# Side-chain changes in a nanobody designed against a gammaproteobacterial orphan protein

The target, an orphan protein from Gammaproteobacteria: MELYKQEFGQNFDLGFDFKDHPYLIDKSWHNDQCPSFYFKVGEQYYVLWVDYADVEQREEDTPRYVIVEAINEGTSELPEVYAGGGKIVFECEGYTDLKLFLACSQQSHVTH

The starting nanobody (both chains numbered sequentially): EVQLVESGGGLVQAGGSLRLSCVASGITISNNFLAWYRQPPGNERDWVATIFRQYTRYADSVKGRFTVSRDNAKNTLYLQMNSLEPEDTATYYCWDFNNKIWGQGTLVTVSS

Predicted structure:
Amino acid sequence: MELYKQEFGQNFDLGFDFKDHPYLIDKSWHNDQCPSFYFKVGEQYYVLWVDYADVEQREEDTPRYVIVEAINEGTSELPEVYAGGGKIVFECEGYTDLKLFLACSQQSHVTH
Amino acid sequence: EVQLVESGGGLVQAGGSLRLSCVASGITISNNFLAWYRQPPGNERDWVATIFRQYTRYADSVKGRFTVSRDNAKNTLYLQMNSLEPEDTATYYCWDFNNKIWGQGTLVTVSS
């Protein structure tokens, strides 16, 4: 069972199929507000926060999806990724916009 | 006042080129997730390209012909359009995902 479901419930709805985004690494923890996933773009780490679909269940008045800069305090082989103090680089309510951002960030750097 | 203002549209022959500009005022767009969209006559607004830092992604219909770029010193987003086809005829809009703001649009007409 996926870590975010262990931490936030078997029926937690990300709003997308997690298998479509294999580069997302689940770092969810039940003491956080919602599930979280880290990923890397070039040398920079990011954390994706995925809040509840139902606005009434959210602790913050923020969109469902929030991406922040993060720091890896571990190694590249054993990452320890923390989002504390990082800038919000992107946020959105719907998967359509999230998909555009993730696709853009994971593209090859051929165009510089 | 916060605005995005597109310019550079016009009438061009098929096979020709145009460069569109989107100048931001009241906000800084240098690290934002930005996009170009277009609305063909009588149709819905379609995604064209995205840019986040050095990472870009293009709709299949424009891949290899269009290039999105940004000049941070001028606070300006560009769309270089080459090998234009009549099907590229549309009003082109820039969009800032971070500030959730559209430009007013610039019309591109490609004649055969």

Every structure and binding effect described here was a computational prediction, not a measurement.

## 1. F33->M/R53->K

The first mutant, F33->M/R53->K, was predicted to be strongly deleterious. In the starting design, the first reference, F33 of CDR1 had rested against the target's F90, L100, F101 and C104. R53 of CDR2 had formed a hydrogen bond with target Y46 and a salt bridge with E69. The mutant could not be placed reliably, so either the lost ring or the altered cationic group could have been responsible.

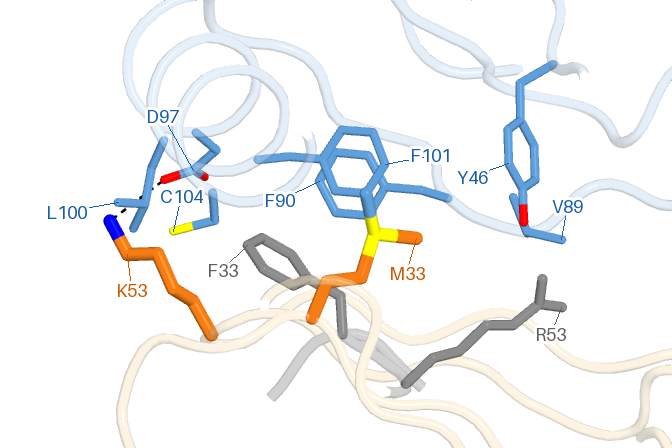
F33->M/R53->K near target Y46, F90, L100, F101 and C104, with old side chains gray, new ones orange and target residues blue. Throughout, dashed lines are the polar contacts of just the one model drawn; some don't hold up in repeat predictions, and the text doesn't count them.

## 2. T50->A/F52->M

T50->A/F52->M, both in CDR2, was far inferior by the score. T50 had contacted C104 on the target's helix, while F52 had bridged strand residue V89 and helix residue F101. Smaller or more flexible replacements may have supported these contacts poorly, but no dependable complex emerged to show it.

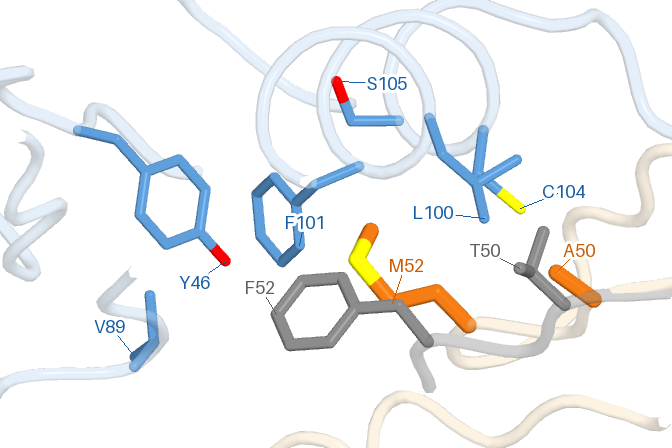
T50->A/F52->M beside target V89, F101 and C104.

## 3. F52->W/Q54->T

The CDR2 pair F52->W/Q54->T was predicted to be beneficial and became the reference. Tryptophan retained target V89 and F101 and added V41, Y46 and S105, suggesting that its broader ring better covered the largely hydrophobic surface between strands and helix. Position 54 grazed target H109 before and after, with threonine also brushing V110. The contacts pointed to W52, although neither change was tested alone.

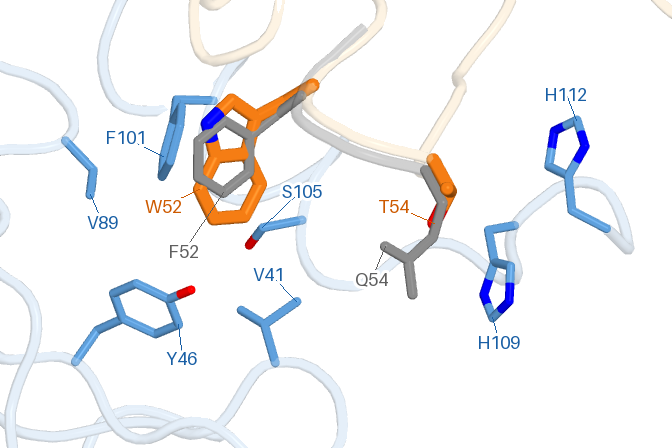
F52->W/Q54->T with target V41, Y46, V89, F101, S105 and H109.

## 4. W52->F/K100->T

W52->F/K100->T was predicted to be very harmful and gave no trustworthy binding geometry. It removed the broad indole and shortened a CDR3 lysine that only skimmed target E91 in this reference. Phenylalanine at 52 had supported an interface in the starting design, so the lysine's loss may also have mattered.

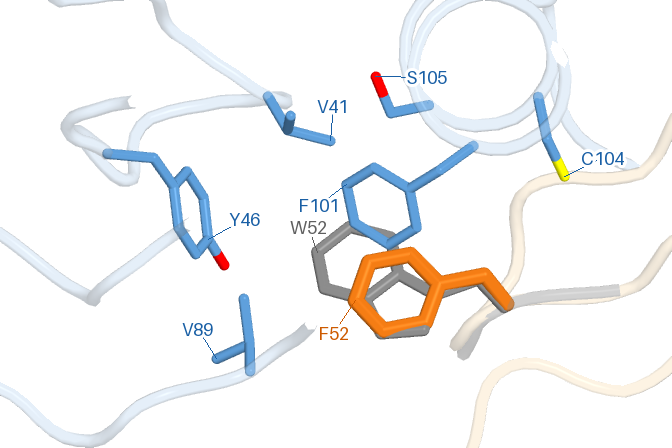
W52->F, overlaid on the reference pose, near target V41, Y46, V89 and F101.

## 5. R53->L/Y55->L

R53->L/Y55->L, again in CDR2, was superior by the score and was carried forward. L53 gave up arginine's hydrogen bond to target Y46 and salt bridge to E69, keeping only a glancing contact with Y46. Position 55 exchanged target V41 for S105 while retaining C104. The polar bonds were evidently dispensable here, and leucine may have fitted the helix end better than tyrosine.

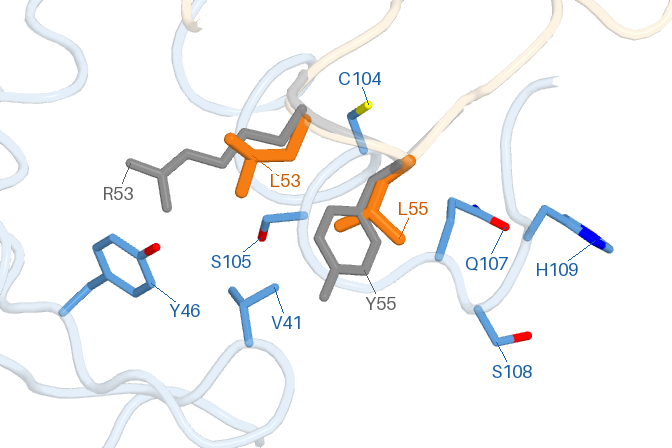
R53->L/Y55->L near target V41, Y46, C104 and S105.

## 6. W52->H/F97->R

W52->H/F97->R was predicted to be severely deleterious, and its position on the target was uncertain. W52 had covered target V41, Y46, V89, F101 and S105, and F97 of CDR3 had lain against target F90 and D97. Both replacements were more polar, and any attraction between arginine and the aspartate apparently failed to offset the lost hydrophobic surface.

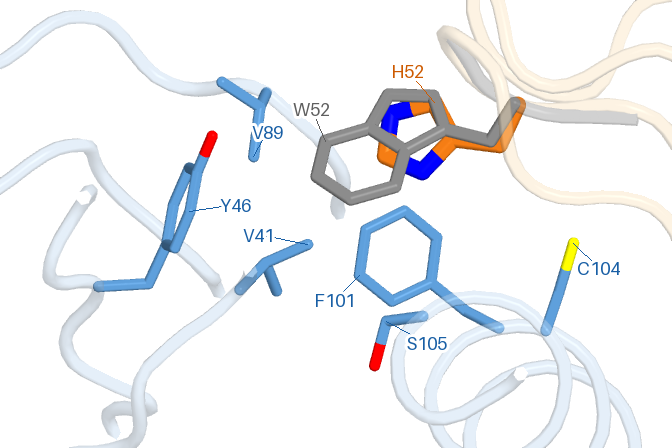
W52->H, superimposed on the reference pose, among target V41, Y46, V89 and F101.

## 7. T50->S/R57->L

The CDR2 changes T50->S/R57->L were predicted to be helpful, and this mutant became the reference. Serine loosened position 50's contact with target C104. Leucine kept arginine's contacts with target A103 and C104 and added Q107. An uncharged, nonpolar side chain plausibly suited this end of the helix, though the serine's share was not isolated.

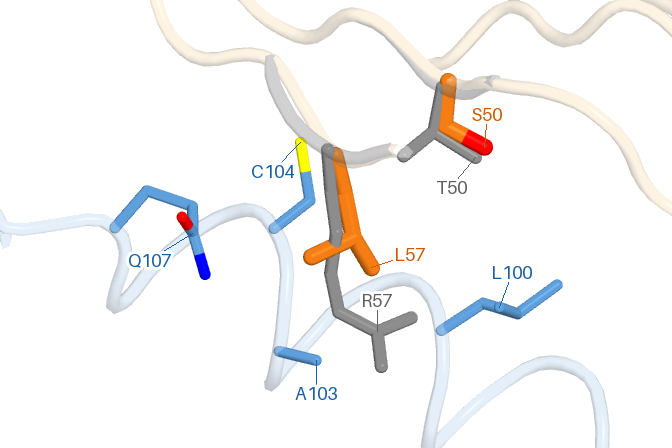
T50->S/R57->L beside target A103, C104 and Q107.

## 8. N31->L/F97->D

N31->L/F97->D was inferior by the score. Position 31 in CDR1 made no lasting target contact in either form. The binder's new aspartate still met target F90 but sat close to the target's own D97, where repulsion was likely. Binder T54 gained a hydrogen bond to target H109, while binder K100 lost the one it made in this reference to the backbone of target E91.

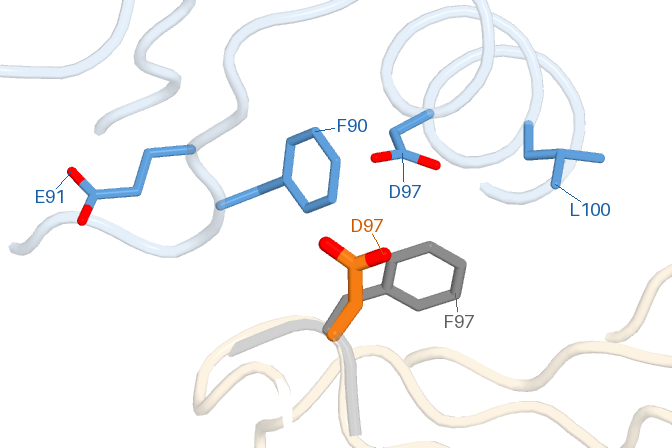
F97->D near target F90, E91 and D97.

## 9. S50->N/T56->A

In CDR2, S50->N/T56->A was predicted to be harmful. Asparagine pressed more closely on target C104 than serine had, and position 56 brushed target C104 and Q107 either way. These contacts did not explain the decline.

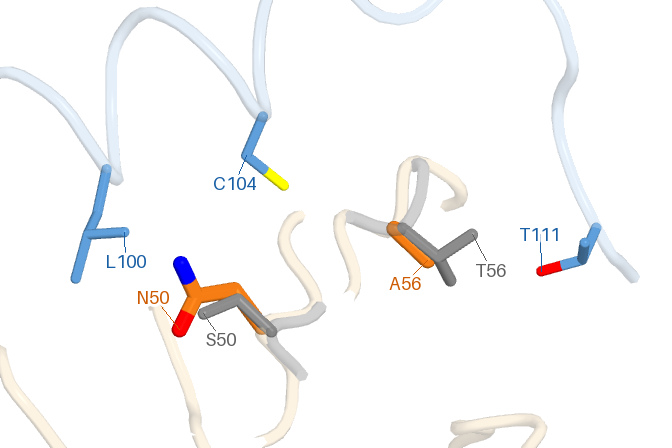
S50->N/T56->A beside target L100 and C104.

## 10. L55->V/L57->W

L55->V/L57->W proved far inferior by the score. The shorter valine retained target C104 and S105 but lost Q107, which L55 reached in this reference. Tryptophan met the same A103, C104 and Q107 as leucine. So small a difference in contacts hardly accounted for the drop, although side-chain shape may have contributed.

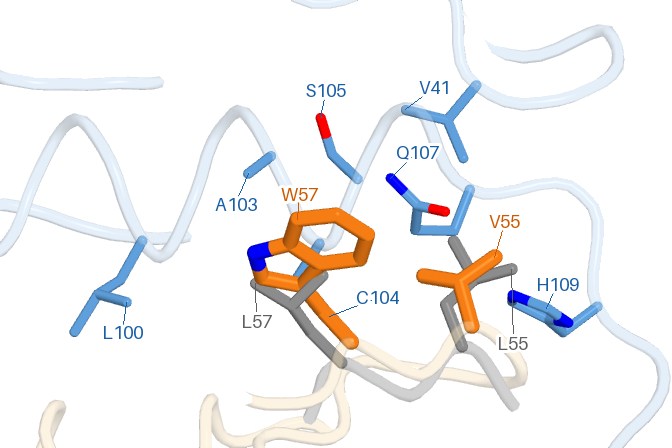
L55->V/L57->W against target A103, C104, S105 and Q107.

## 11. F33->W/T56->R

F33->W/T56->R was predicted to be highly deleterious, with no credible complex. Tryptophan may have been too large for F33's place among target F90, L100, F101 and C104. Alternatively, the long, charged arginine may have intruded where T56 had only grazed target C104 and Q107.

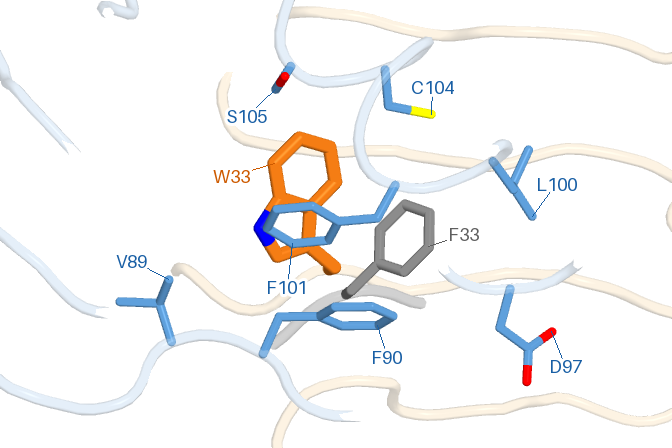
F33->W among target F90, L100, F101 and C104.

## 12. F33->L/F97->W

A strongly harmful effect was predicted for F33->L/F97->W, whose placement was also unreliable. Both of the binder's phenylalanines had contacted target F90. Shrinking one while enlarging the other preserved hydrophobicity but presumably spoiled their joint fit.

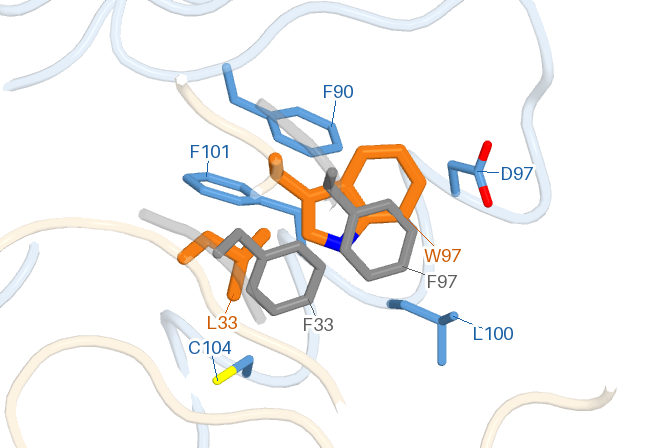
F33->L/F97->W around target F90, D97, L100 and F101.

## 13. W52->F/N98->D

W52->F/N98->D was much inferior by the score. Phenylalanine kept target F101 and S105 but lost V41, Y46 and V89. In CDR3, N98 had hydrogen-bonded to the backbone of target V89, whereas aspartate, whose charged side chain cannot donate such a bond, merely grazed that residue. Both changes thus appeared to loosen the hold on the target's strands.

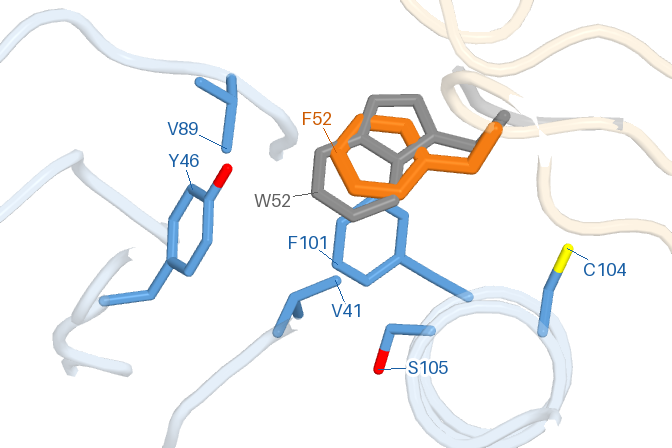
W52->F near target V41, Y46, V89, F101 and S105.

## 14. F33->Y/L55->I

F33->Y/L55->I was predicted to be markedly deleterious. Tyrosine preserved the ring's contacts with target F90, L100, F101 and C104 and added a hydrogen bond to the L100 backbone. Isoleucine kept target C104 and Q107 but lost S105. The cost may have come from burying a hydroxyl or from isoleucine's branching near the backbone.

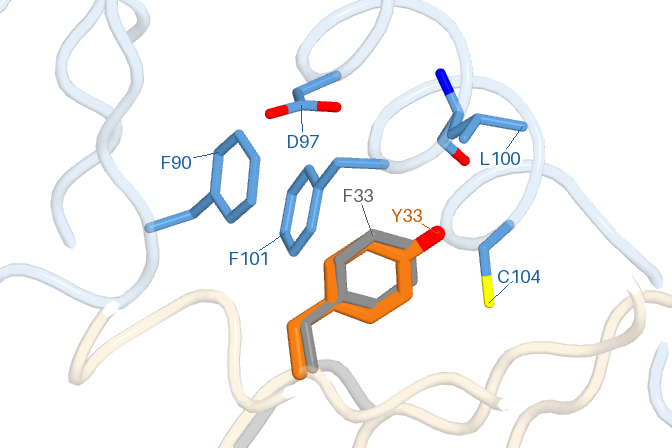
F33->Y with target F90, L100, F101 and C104.

## 15. F33->L/L57->I

The prediction for F33->L/L57->I was very harmful. L33 no longer reached target L100, which binder F97 now contacted, and binder W52 lost target V89. I57 kept all of leucine's partners. The smaller residue at 33 seemed the likelier cause, since the neighbouring aromatic contacts had shifted too.

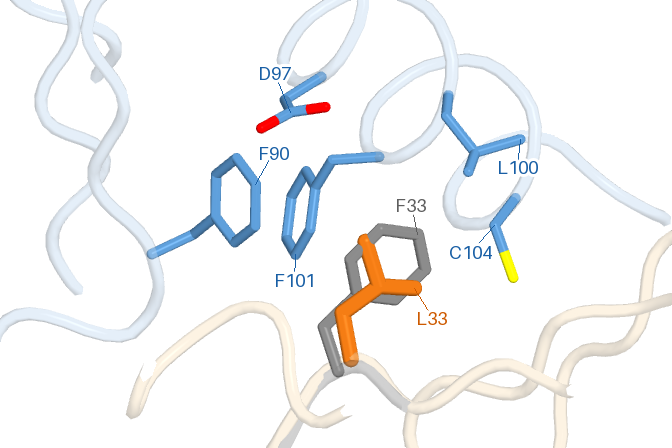
F33->L among target F90, L100, F101 and C104.

## 16. F33->L/L55->I

F33->L/L55->I was far inferior by the score. Again target L100 passed from binder position 33 to F97, and I55 lost target S105. Each change had now fared badly with more than one partner, suggesting that hydrophobicity without the original shape was insufficient.

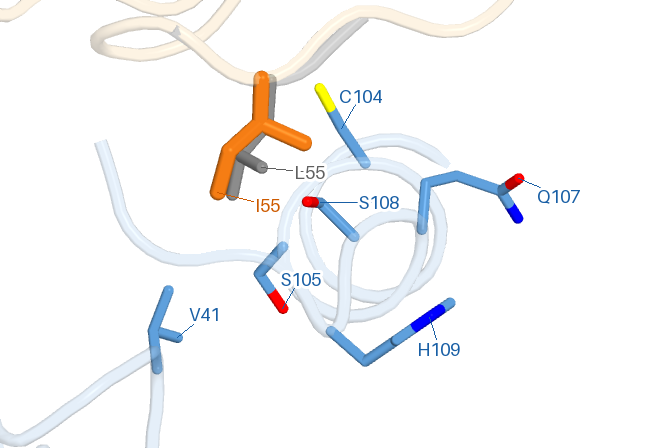
L55->I beside target C104, S105 and Q107.

## 17. L55->D/N98->F

L55->D/N98->F was predicted to be deleterious. Aspartate kept target C104 and hydrogen-bonded to S108 but relinquished S105 and Q107. F98 lost the bond to the target's V89 backbone and only brushed I88. One new polar bond apparently did not repay these losses.

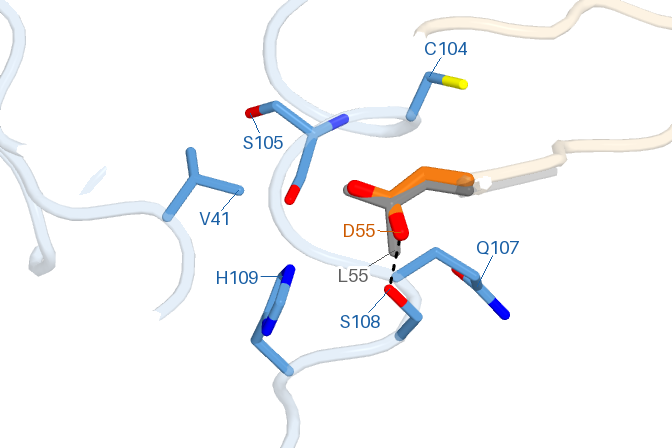
L55->D near target C104, S105, Q107 and S108.

## 18. W52->F/L53->R

The double reversion W52->F/L53->R was inferior by the score. Arginine recovered its hydrogen bond to target Y46 and salt bridge to E69, but phenylalanine contacted only Y46 and F101. The decline was milder than in the earlier W52->F mutants, so arginine may have compensated in part.

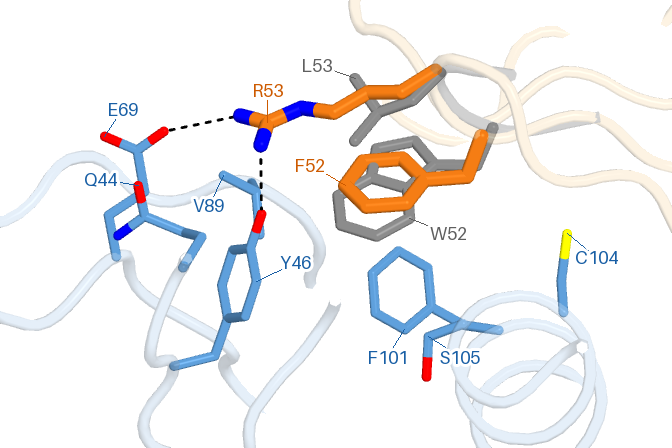
W52->F/L53->R with target Y46, E69, V89 and F101.

## 19. W52->F/L57->R

W52->F/L57->R was predicted to be strongly harmful. Phenylalanine retained only target F101, while arginine met the same A103, C104 and Q107 as leucine. The visible loss lay at 52, although the returning charge may have added to it.

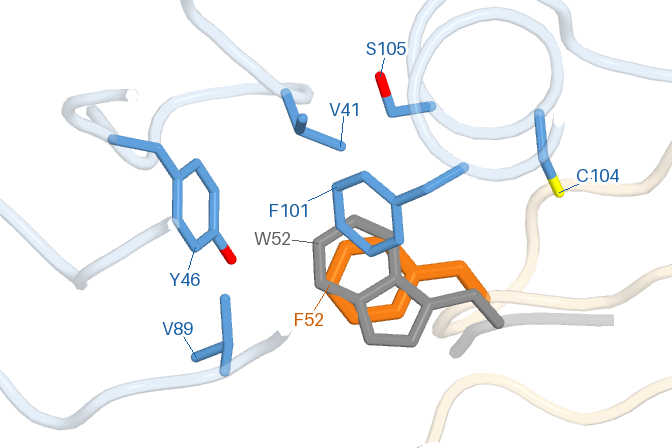
W52->F among target V41, Y46, V89, F101 and S105.

## The final design and the target's preferences

Mutant 7 was the best design overall: EVQLVESGGGLVQAGGSLRLSCVASGITISNNFLAWYRQPPGNERDWVASIWLTLTLYADSVKGRFTVSRDNAKNTLYLQMNSLEPEDTATYYCWDFNNKIWGQGTLVTVSS

It carried T50->S/F52->W/R53->L/Q54->T/Y55->L/R57->L, all in CDR2. It was far superior to the starting design by the score, and its interface was predicted with confidence.

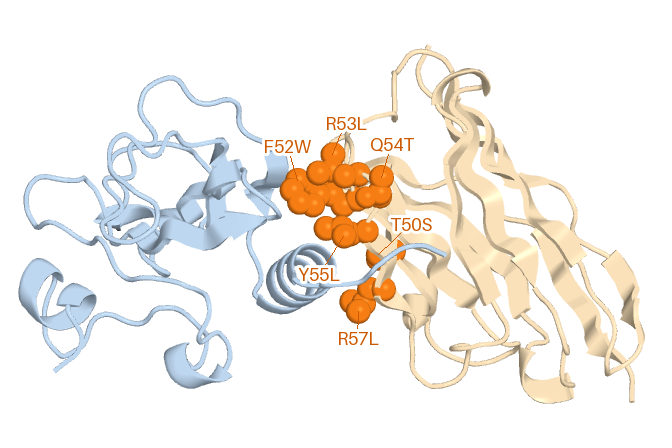
The final complex, with the target pale blue, the binder pale orange and side chains differing from the start as orange spheres.

Because changes came in pairs, preferences at single positions remained inferences. The predictions favored an aromatic core in the binder: F33 against target F90, L100, F101 and C104, W52 spanning target V41, Y46, V89, F101 and S105, and F97 beside target F90 and D97. Framework W47 added a contact with target L100 but was never varied. Around this core they favored leucines at 55 and 57, covering the target's helix end from A103 to Q107, and N98 and K100 hydrogen-bonded to the target's backbone at V89 and E91. A small residue sufficed at 50, and the salt bridge from 53 was not required.

The predictions argued against replacing F33, reducing the ring at 52, placing valine or isoleucine at 55, or introducing charge at 97. Overall, they favored closely fitting nonpolar side chains, even at the expense of a hydrogen bond or salt bridge at the edge of the site.